A glutamate stands partway along one helix of the DUF2795 domain-containing protein from Nocardioidaceae, with a second glutamate one turn before it and an isoleucine and a serine one turn after. The surface around it, which also includes the N-terminal loop and another acidic helical stretch, is the site considered here for a nanobody (VHH) of 122 residues. All the structures described are computed, and every gain, loss or tie is likewise a calculated estimate with no measurement behind it.

The target sequence is: MPNDTSYDVRTEMLEALISKVGTERFPSSTTLDIIESLLAPEDVPVYAEVLLEHVRTENFPSVSMMRRIQRLA

The nanobody starts as: QVQLQESGGGLVQAGGSLRLSCAAAGRDSSRYSRGWFRQAPGKEREFVGTMGREADFAYYADSVKGRFIISRDNAKNTVYLQMNSLKPEDTAVYYCAALRSFLSYLKEPDYWGQGTQVTVSS

Structure prediction before any mutation:
Amino acid sequence: MPNDTSYDVRTEMLEALISKVGTERFPSSTTLDIIESLLAPEDVPVYAEVLLEHVRTENFPSVSMMRRIQRLA
Amino acid sequence: QVQLQESGGGLVQAGGSLRLSCAAAGRDSSRYSRGWFRQAPGKEREFVGTMGREADFAYYADSVKGRFIISRDNAKNTVYLQMNSLKPEDTAVYYCAALRSFLSYLKEPDYWGQGTQVTVSS
Repeated sequence: MPNDTSYDVRTEMLEALISKVGTERFPSSTTLDIIESLLAPEDVPVYAEVLLEHVRTENFPSVSMMRRIQRLA
Repeated sequence: QVQLQESGGGLVQAGGSLRLSCAAAGRDSSRYSRGWFRQAPGKEREFVGTMGREADFAYYADSVKGRFIISRDNAKNTVYLQMNSLKPEDTAVYYCAALRSFLSYLKEPDYWGQGTQVTVSS
């Protein structure tokens, strides 16, 4: 769709990756790094909530995951 | 082309619950994320929550987080908004919207439903 100004490959890719992370119990650090390389300030609240949900629901949340959340703040 | 039909609005006492439905029809309806918005009298329309196309991930406005739950039934092509612990400030017309992506909730949606009134009395 070459002239569709509402189309945004970055946003579509971010949605796919964030949705994948939201359904995986143990998302890969590579996936999280890719998301964070594409992330714009307006995307941060949605992504942060996905990571926080992982921390809230895990019996033994990863220190690495908590550090990612801290860096988004 | 996507057509959206909300239902389930009504009058409810504060502290009560209501479930709204948003049925979608039309070609390519499955290619859009569904979102919920609301407009109180005299105010601008505001975001309530959105759900992704491919996963059971949902994102909510702070004002409703923990009280509202979005879910979907793919067999019926329908998205629901379960509203719990309702407050008078939740009174509004609630709209279902079709979005290119749930991350685009701050942009103008491609399609809107007609809206359903929710009134929460004290």

Residues are numbered sequentially along each chain, without an antibody numbering scheme. Each design is compared with the parent, the best design up to that point. The first parent is the starting nanobody, for which no reliable binding pose is predicted.

Tyr59Thr/Leu103Met comes out behind the parent in the prediction. It replaces an aromatic ring in CDR2 with a short polar side chain, and a branched hydrophobic residue in CDR3 with a more flexible one. Neither design docks convincingly, so contacts cannot explain the difference.

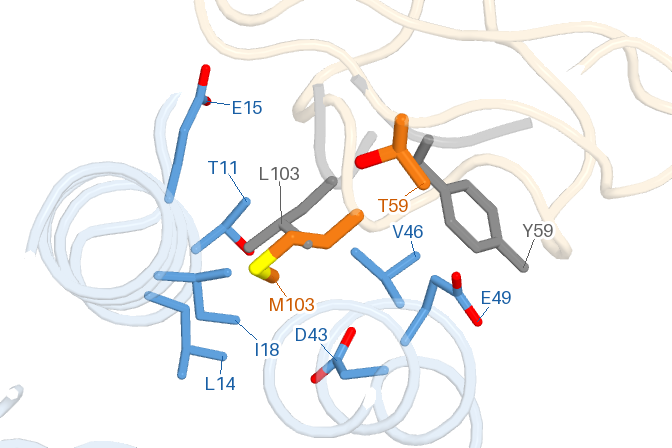
Tyr59Thr/Leu103Met with target Thr11, Leu14, Ile18, Val46 and Glu49; in the close-ups, old side chains are gray, new ones orange and target residues blue. The close-ups each come from a single predicted structure, whose polar contacts are dashed; the text follows the consensus of the predictions, so the two can differ.

Tyr59Phe/Ser101Arg also falls behind. The nanobody loses a hydroxyl in CDR2 and gains a long, positive side chain in CDR3. Such a charge might seem suited to an acidic surface, but the pose remains undetermined.

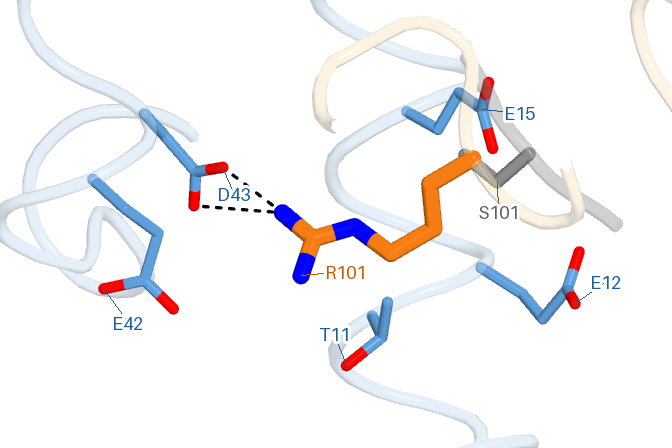
Tyr59Phe/Ser101Arg at position 101, with target Glu12, Glu15, Glu42 and Asp43.

With Ser104Gly, the prediction again puts the parent ahead. Glycine gives CDR3 more backbone freedom, which could make the loop costlier to order, although there is no dependable model of the complex to support that inference.

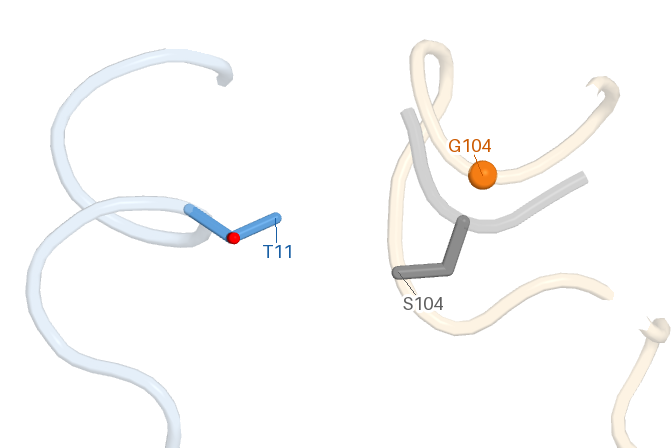
Ser104Gly with target Thr11.

Ser101Glu/Tyr105Phe finishes behind as well. Both mutations lie in CDR3, one adding a negative charge and the other removing a hydroxyl. An extra carboxylate may be unwelcome against this acidic site, but the placement is uncertain and the two effects cannot be separated.

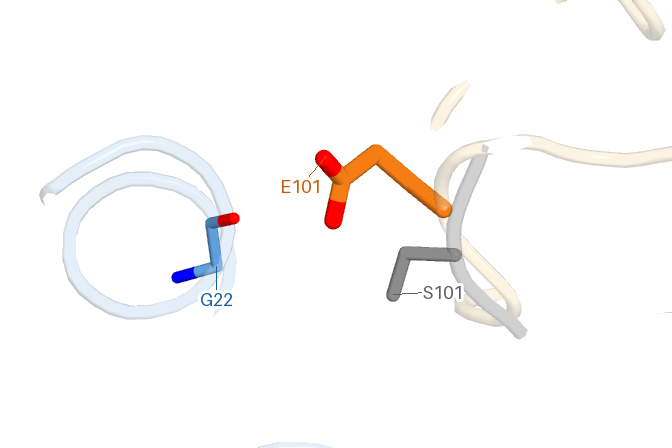
Ser101Glu/Tyr105Phe at position 101, with target Gly22 and the old binder laid onto the new pose.

The prediction places Ala55Gly/Phe102Leu behind the parent. Each side chain shrinks, with CDR2 losing a methyl group and CDR3 an aromatic ring, and the nanobody still has no credible position on the target.

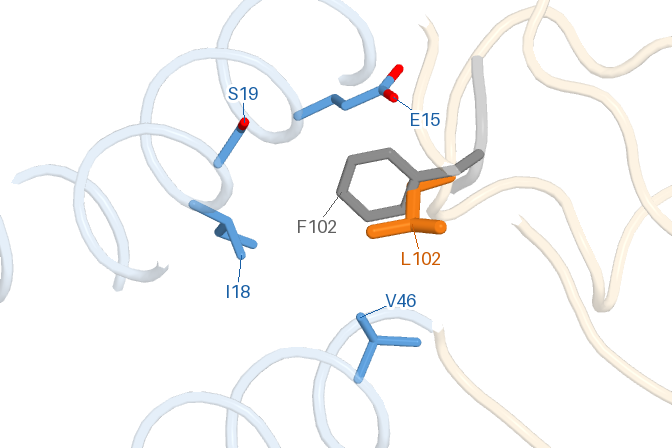
Ala55Gly/Phe102Leu at position 102, with target Glu15, Ile18, Ser19 and Val46.

Tyr59Pro/Phe102Leu comes out behind too. The same CDR3 leucine is now paired with a proline, which restricts the CDR2 backbone and removes an amide hydrogen. Docking stays unresolved, and because leucine has appeared only alongside other mutations, its own effect is unknown.

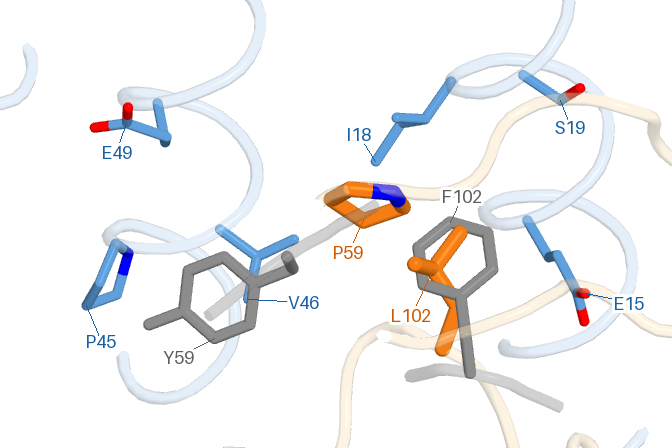
Tyr59Pro/Phe102Leu with target Glu15, Ile18, Pro45, Val46 and Glu49.

Lys107Arg comes out about level with the parent. The exchange preserves a positive charge in CDR3 and leaves the pose as uncertain as before. It is not carried forward.

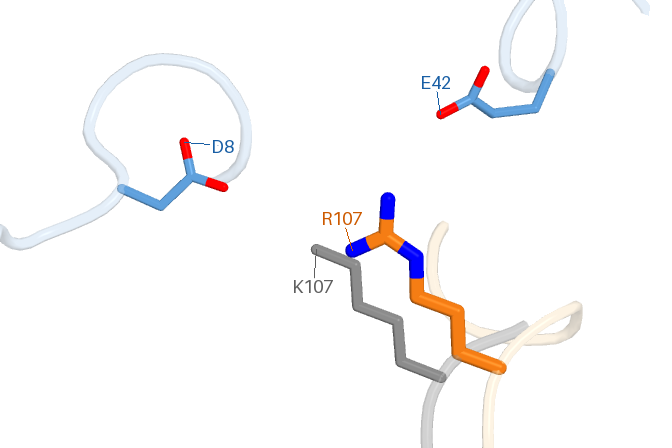
Lys107Arg with target Asp8 and Glu42.

For Arg53Asn/Phe57Arg, the predicted result is a step behind. In effect, a positive charge moves along CDR2 from position 53 to position 57, at the cost of an aromatic ring. No trustworthy interface emerges to show which change matters.

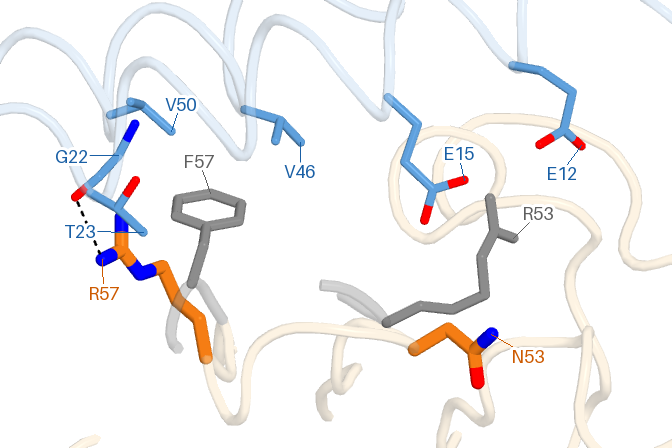
Arg53Asn/Phe57Arg with target Glu12, Glu15, Gly22 and Val50.

Phe102Lys trails the parent in the prediction. It exchanges a hydrophobic ring in CDR3 for a charged amine, again without producing a well-defined complex. Simply adding positive charge is evidently not enough, and the starting nanobody remains the parent.

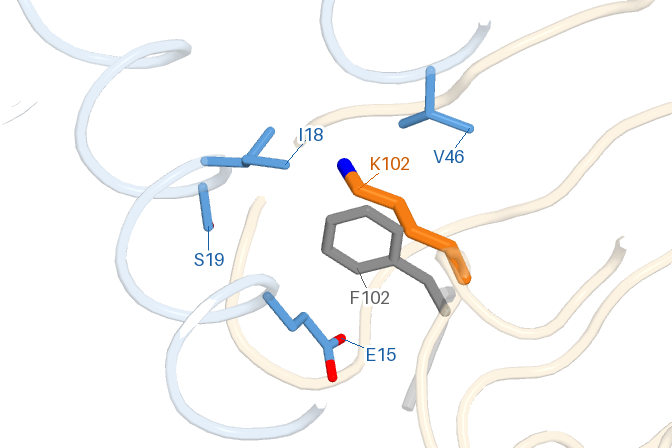
Phe102Lys with target Glu15, Ile18, Ser19 and Val46.

Arg53Lys/Phe102Met comes out ahead in the prediction. Where the parent has no settled pose, this design has an interpretable one. In CDR2, Lys53 forms salt bridges with target Glu12 and Glu15, and its backbone hydrogen-bonds to Glu15. In CDR3, Met102 lies against the same Glu15 and offers it another backbone hydrogen bond.

The two loops thus converge on one carboxylate. Lysine keeps the charge of arginine in a more compact end group, while methionine is a pliable, uncharged substitute for a rigid ring, so both may fit more easily around the glutamate. Neither mutation is tested alone, and the credit belongs to the pair. This design becomes the parent.

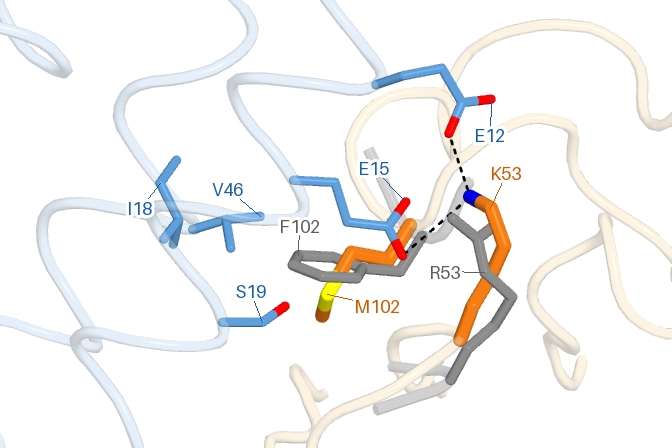
Arg53Lys/Phe102Met with target Glu12, Glu15, Ile18 and Ser19.

Phe57Tyr moves ahead of this new parent. The CDR2 phenylalanine rests on target Gly22 and Val50, where the glycine's lack of a side chain leaves room for a ring. Tyrosine keeps those contacts, extends its packing to target Ser19 and Glu53, and hydrogen-bonds to Glu53. Since the only chemical change is a hydroxyl, the likely explanation is that the ring retains its nonpolar seat while gaining a polar partner at the edge. Tyr57 is carried forward.

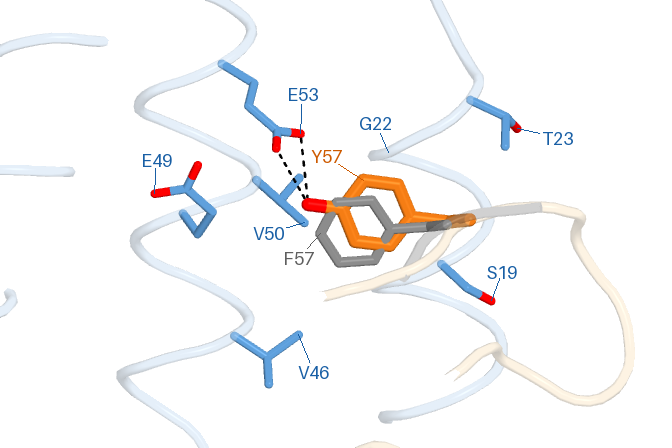
Phe57Tyr with target Ser19, Gly22, Val50 and Glu53.

Asp56Trp lands far behind in the prediction. The parent's Asp56, in CDR2, only grazes target Thr23, yet with tryptophan in its place the nanobody can no longer be docked reliably. That slight contact does not explain so large a loss. The aspartate may help to shape its own loop, or the position may tolerate bulk poorly.

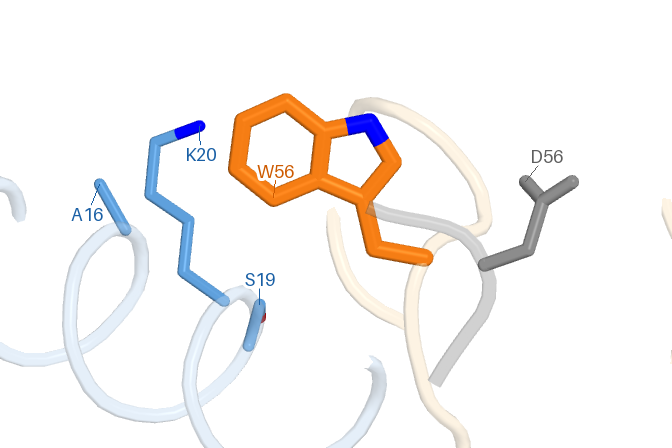
Asp56Trp with target Ala16, Ser19 and Lys20.

Gly52Thr/Ser101Pro also comes out far behind. In the parent, Gly52 of CDR2 brushes target Glu15 and Ser101 of CDR3 hydrogen-bonds to it; after the mutations, no clear pose survives. Proline cannot donate a hydrogen bond, and threonine puts a branched side chain where there was none. Either could disturb the arrangement around the glutamate.

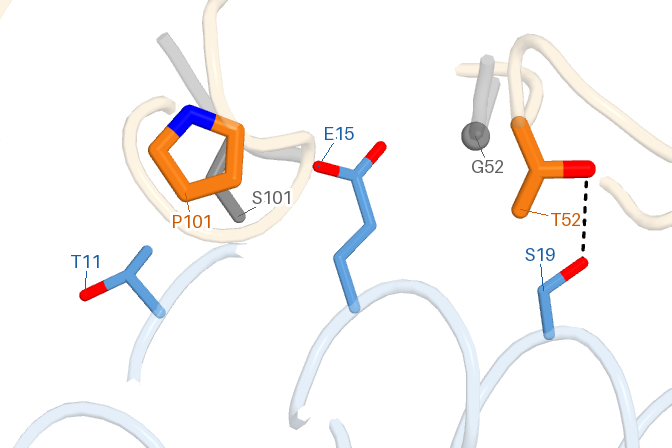
Gly52Thr/Ser101Pro with target Thr11, Glu15 and Ser19.

Gly52Ala/Ser104Asp puts the design far ahead in the prediction. The glancing contact between Gly52 and target Glu15 becomes real packing with alanine, whereas Asp104 in CDR3 merely skims target Thr11, as the serine did. Elsewhere, the nanobody's Leu103 now packs against Thr11, and its framework residue Lys65 no longer sits close to the like charge of target Arg56.

A plausible reading is that the alanine methyl fills a small gap and the nanobody settles into a better position. The aspartate could also contribute, perhaps through the conformation of CDR3, and no design separates the two. Both mutations pass into the new parent.

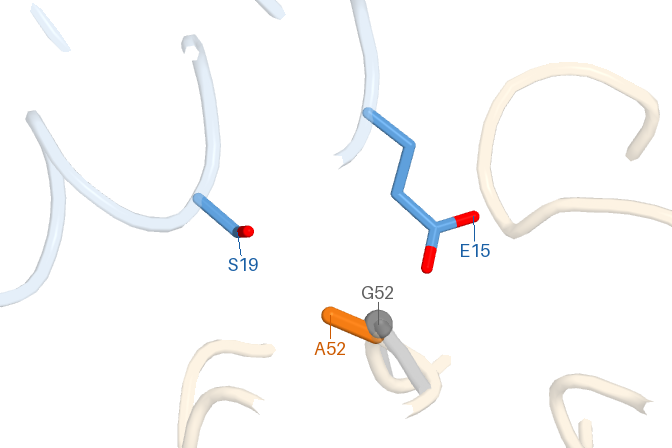
Gly52Ala/Ser104Asp at position 52, with target Glu15 and Ser19.

Ala52Asn/Ser101His drops far behind. Asn52 hydrogen-bonds to target Ser19 instead of packing on Glu15. His101 gives up the serine's bond to Glu15, lying against target Thr11 and Glu12 and bonding to the latter. The nanobody also gains hydrogen bonds from Asp56 to Ser19 and from the Leu103 backbone to Glu15.

Against these gains, Ser33 in CDR1 loses its hydrogen bond to Glu15, and Lys53 loses both its backbone bond and its packing there. The larger side chains appear to pry apart the group around the glutamate, and new hydrogen bonds do not make up for it.

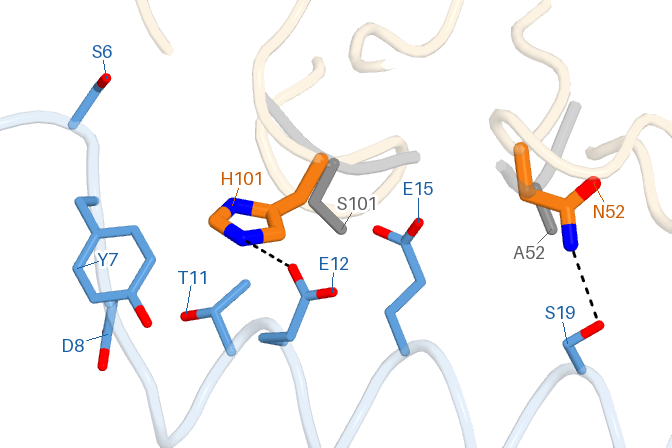
Ala52Asn/Ser101His with target Thr11, Glu12, Glu15 and Ser19.

Arg31Tyr leaves the prediction essentially unchanged. The CDR1 arginine packs against target Met1; tyrosine does the same, reaches Pro2 and hydrogen-bonds to the backbone of Met1. These added contacts involve the very end of the target chain, which is probably mobile and may offer little stabilization. The parent keeps Arg31.

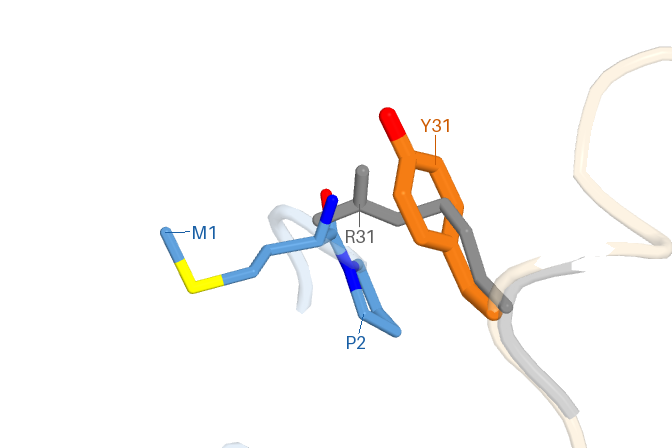
Arg31Tyr with target Met1 and Pro2.

Tyr59Arg/Ser101Thr comes out far behind the parent. Tyr59 of the nanobody had covered target Pro45, Val46 and Glu49, and Ser101 had bonded to Glu15, but the mutant has no secure pose. Arginine could in principle pair with Glu49, yet it is a poor replacement for a ring over proline and valine. Threonine retains a hydroxyl but adds a methyl in what may be a tight space. The loss cannot be assigned to either alone.

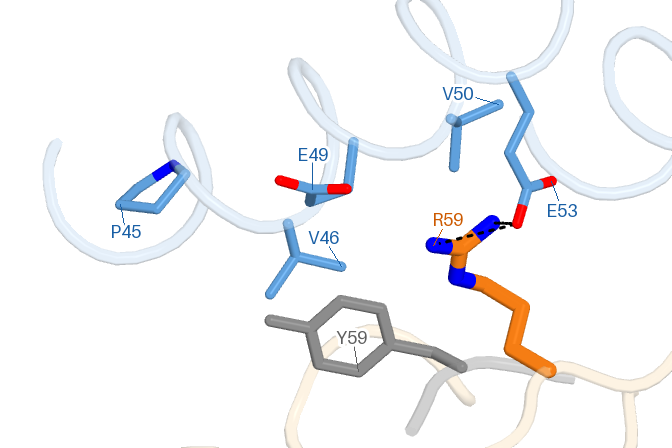
Tyr59Arg/Ser101Thr at position 59, with target Pro45, Val46 and Glu49.

The prediction leaves Asp56Arg/Tyr57Phe far behind. The nanobody's new Arg56 makes only the faint contact with target Thr23 that aspartate made. Phe57 packs on target Val46 and Val50, losing the tyrosine's contacts with Ser19 and Gly22 and its hold on Glu53, while Lys53 of the nanobody stops packing on Glu15. Removing the hydroxyl reverses an earlier gain and probably accounts for part of the decline, though the charge reversal next door may add to it.

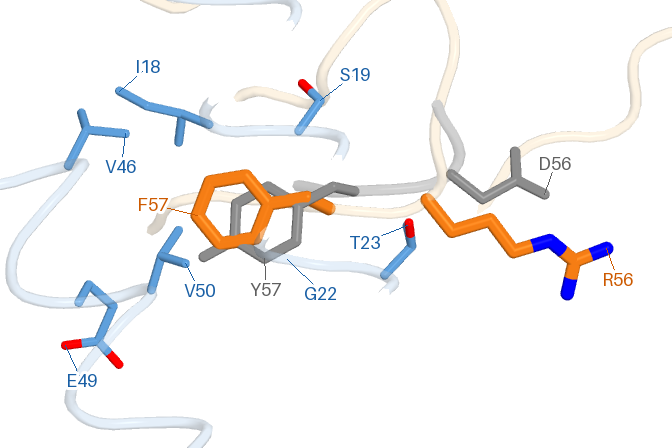
Asp56Arg/Tyr57Phe with target Ser19, Gly22, Thr23, Val46 and Val50.

Ser101Val, a single mutation, falls far behind in the prediction. Valine packs against target Glu12 and Glu15 but cannot replace the serine's hydrogen bond to Glu15. The disruption spreads through the nanobody: Ser33 and the Lys53 backbone lose their bonds to that glutamate, Ala52 no longer packs on it, and Lys65 again approaches target Arg56. A new bond from the Leu103 backbone to Glu15 does not compensate. Position 101 seems to need both small size and a hydroxyl, an inference consistent with the arginine, glutamate, proline, histidine and threonine designs, although each of those carries a second mutation.

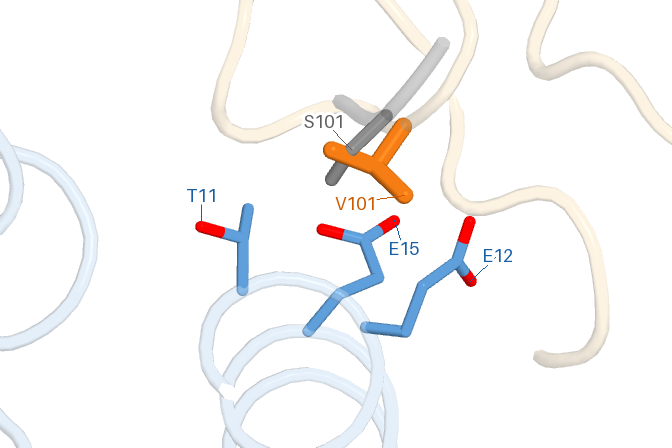
Ser101Val with target Thr11, Glu12 and Glu15.

The best design overall therefore carries Gly52Ala/Arg53Lys/Phe57Tyr/Phe102Met/Ser104Asp. It comes out far ahead of the starting nanobody in the prediction, with an interface modelled at moderate confidence.

Its sequence is: QVQLQESGGGLVQAGGSLRLSCAAAGRDSSRYSRGWFRQAPGKEREFVGTMAKEADYAYYADSVKGRFIISRDNAKNTVYLQMNSLKPEDTAVYYCAALRSMLDYLKEPDYWGQGTQVTVSS

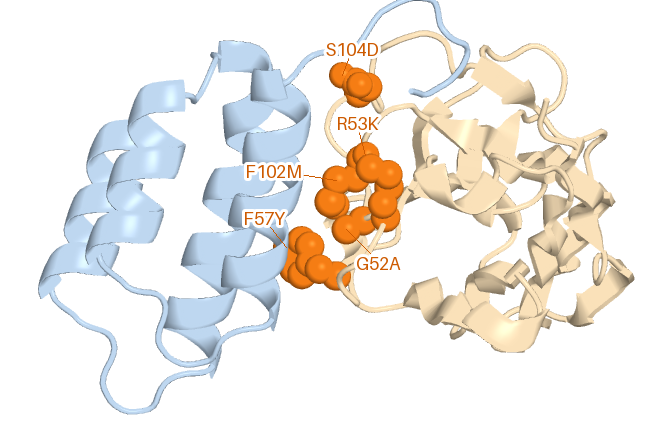
The whole final complex, with the target in pale blue, the nanobody in pale orange and the side chains that differ from the start as orange spheres.

What the predictions favor on this target is, above all, a close fit around its Glu15, built from all three CDRs. The nanobody supplies small hydroxyl side chains at Ser33 and Ser101, a methyl at Ala52, a flexible hydrophobic residue at Met102, and a positive charge at Lys53 that also reaches target Glu12. Backbone groups at positions 53 and 102 complete the hydrogen bonding, so loop geometry probably matters as much as side-chain chemistry.

Beside this polar center, the modelled interface uses hydrophobic and aromatic side chains. The nanobody's Leu103 lies against target Thr11, Leu14, Glu15, Ile18 and Val46, its Tyr105 against Val46, and its Tyr59 across Pro45, Val46 and Glu49. Position 57 is best served by tyrosine, with the ring over target Gly22 and Val50 and a hydrogen bond to Glu53. At the margins, nanobody Lys65 forms a salt bridge with target Glu49, while Arg100 and Asp110 hydrogen-bond to target Ser6 and Asn3, respectively, although these contacts are not tested by mutation.

The predictions argue against replacing Ser101 or placing a bulky residue at nanobody position 56. With less certainty, because the mutations come in pairs, they also disfavor going beyond alanine at position 52 or giving up Tyr59. Extra contacts with the target's N-terminus bring no computed benefit, and neither added positive charge nor new hydrogen bonds should be expected to help if they disturb the fit around Glu15.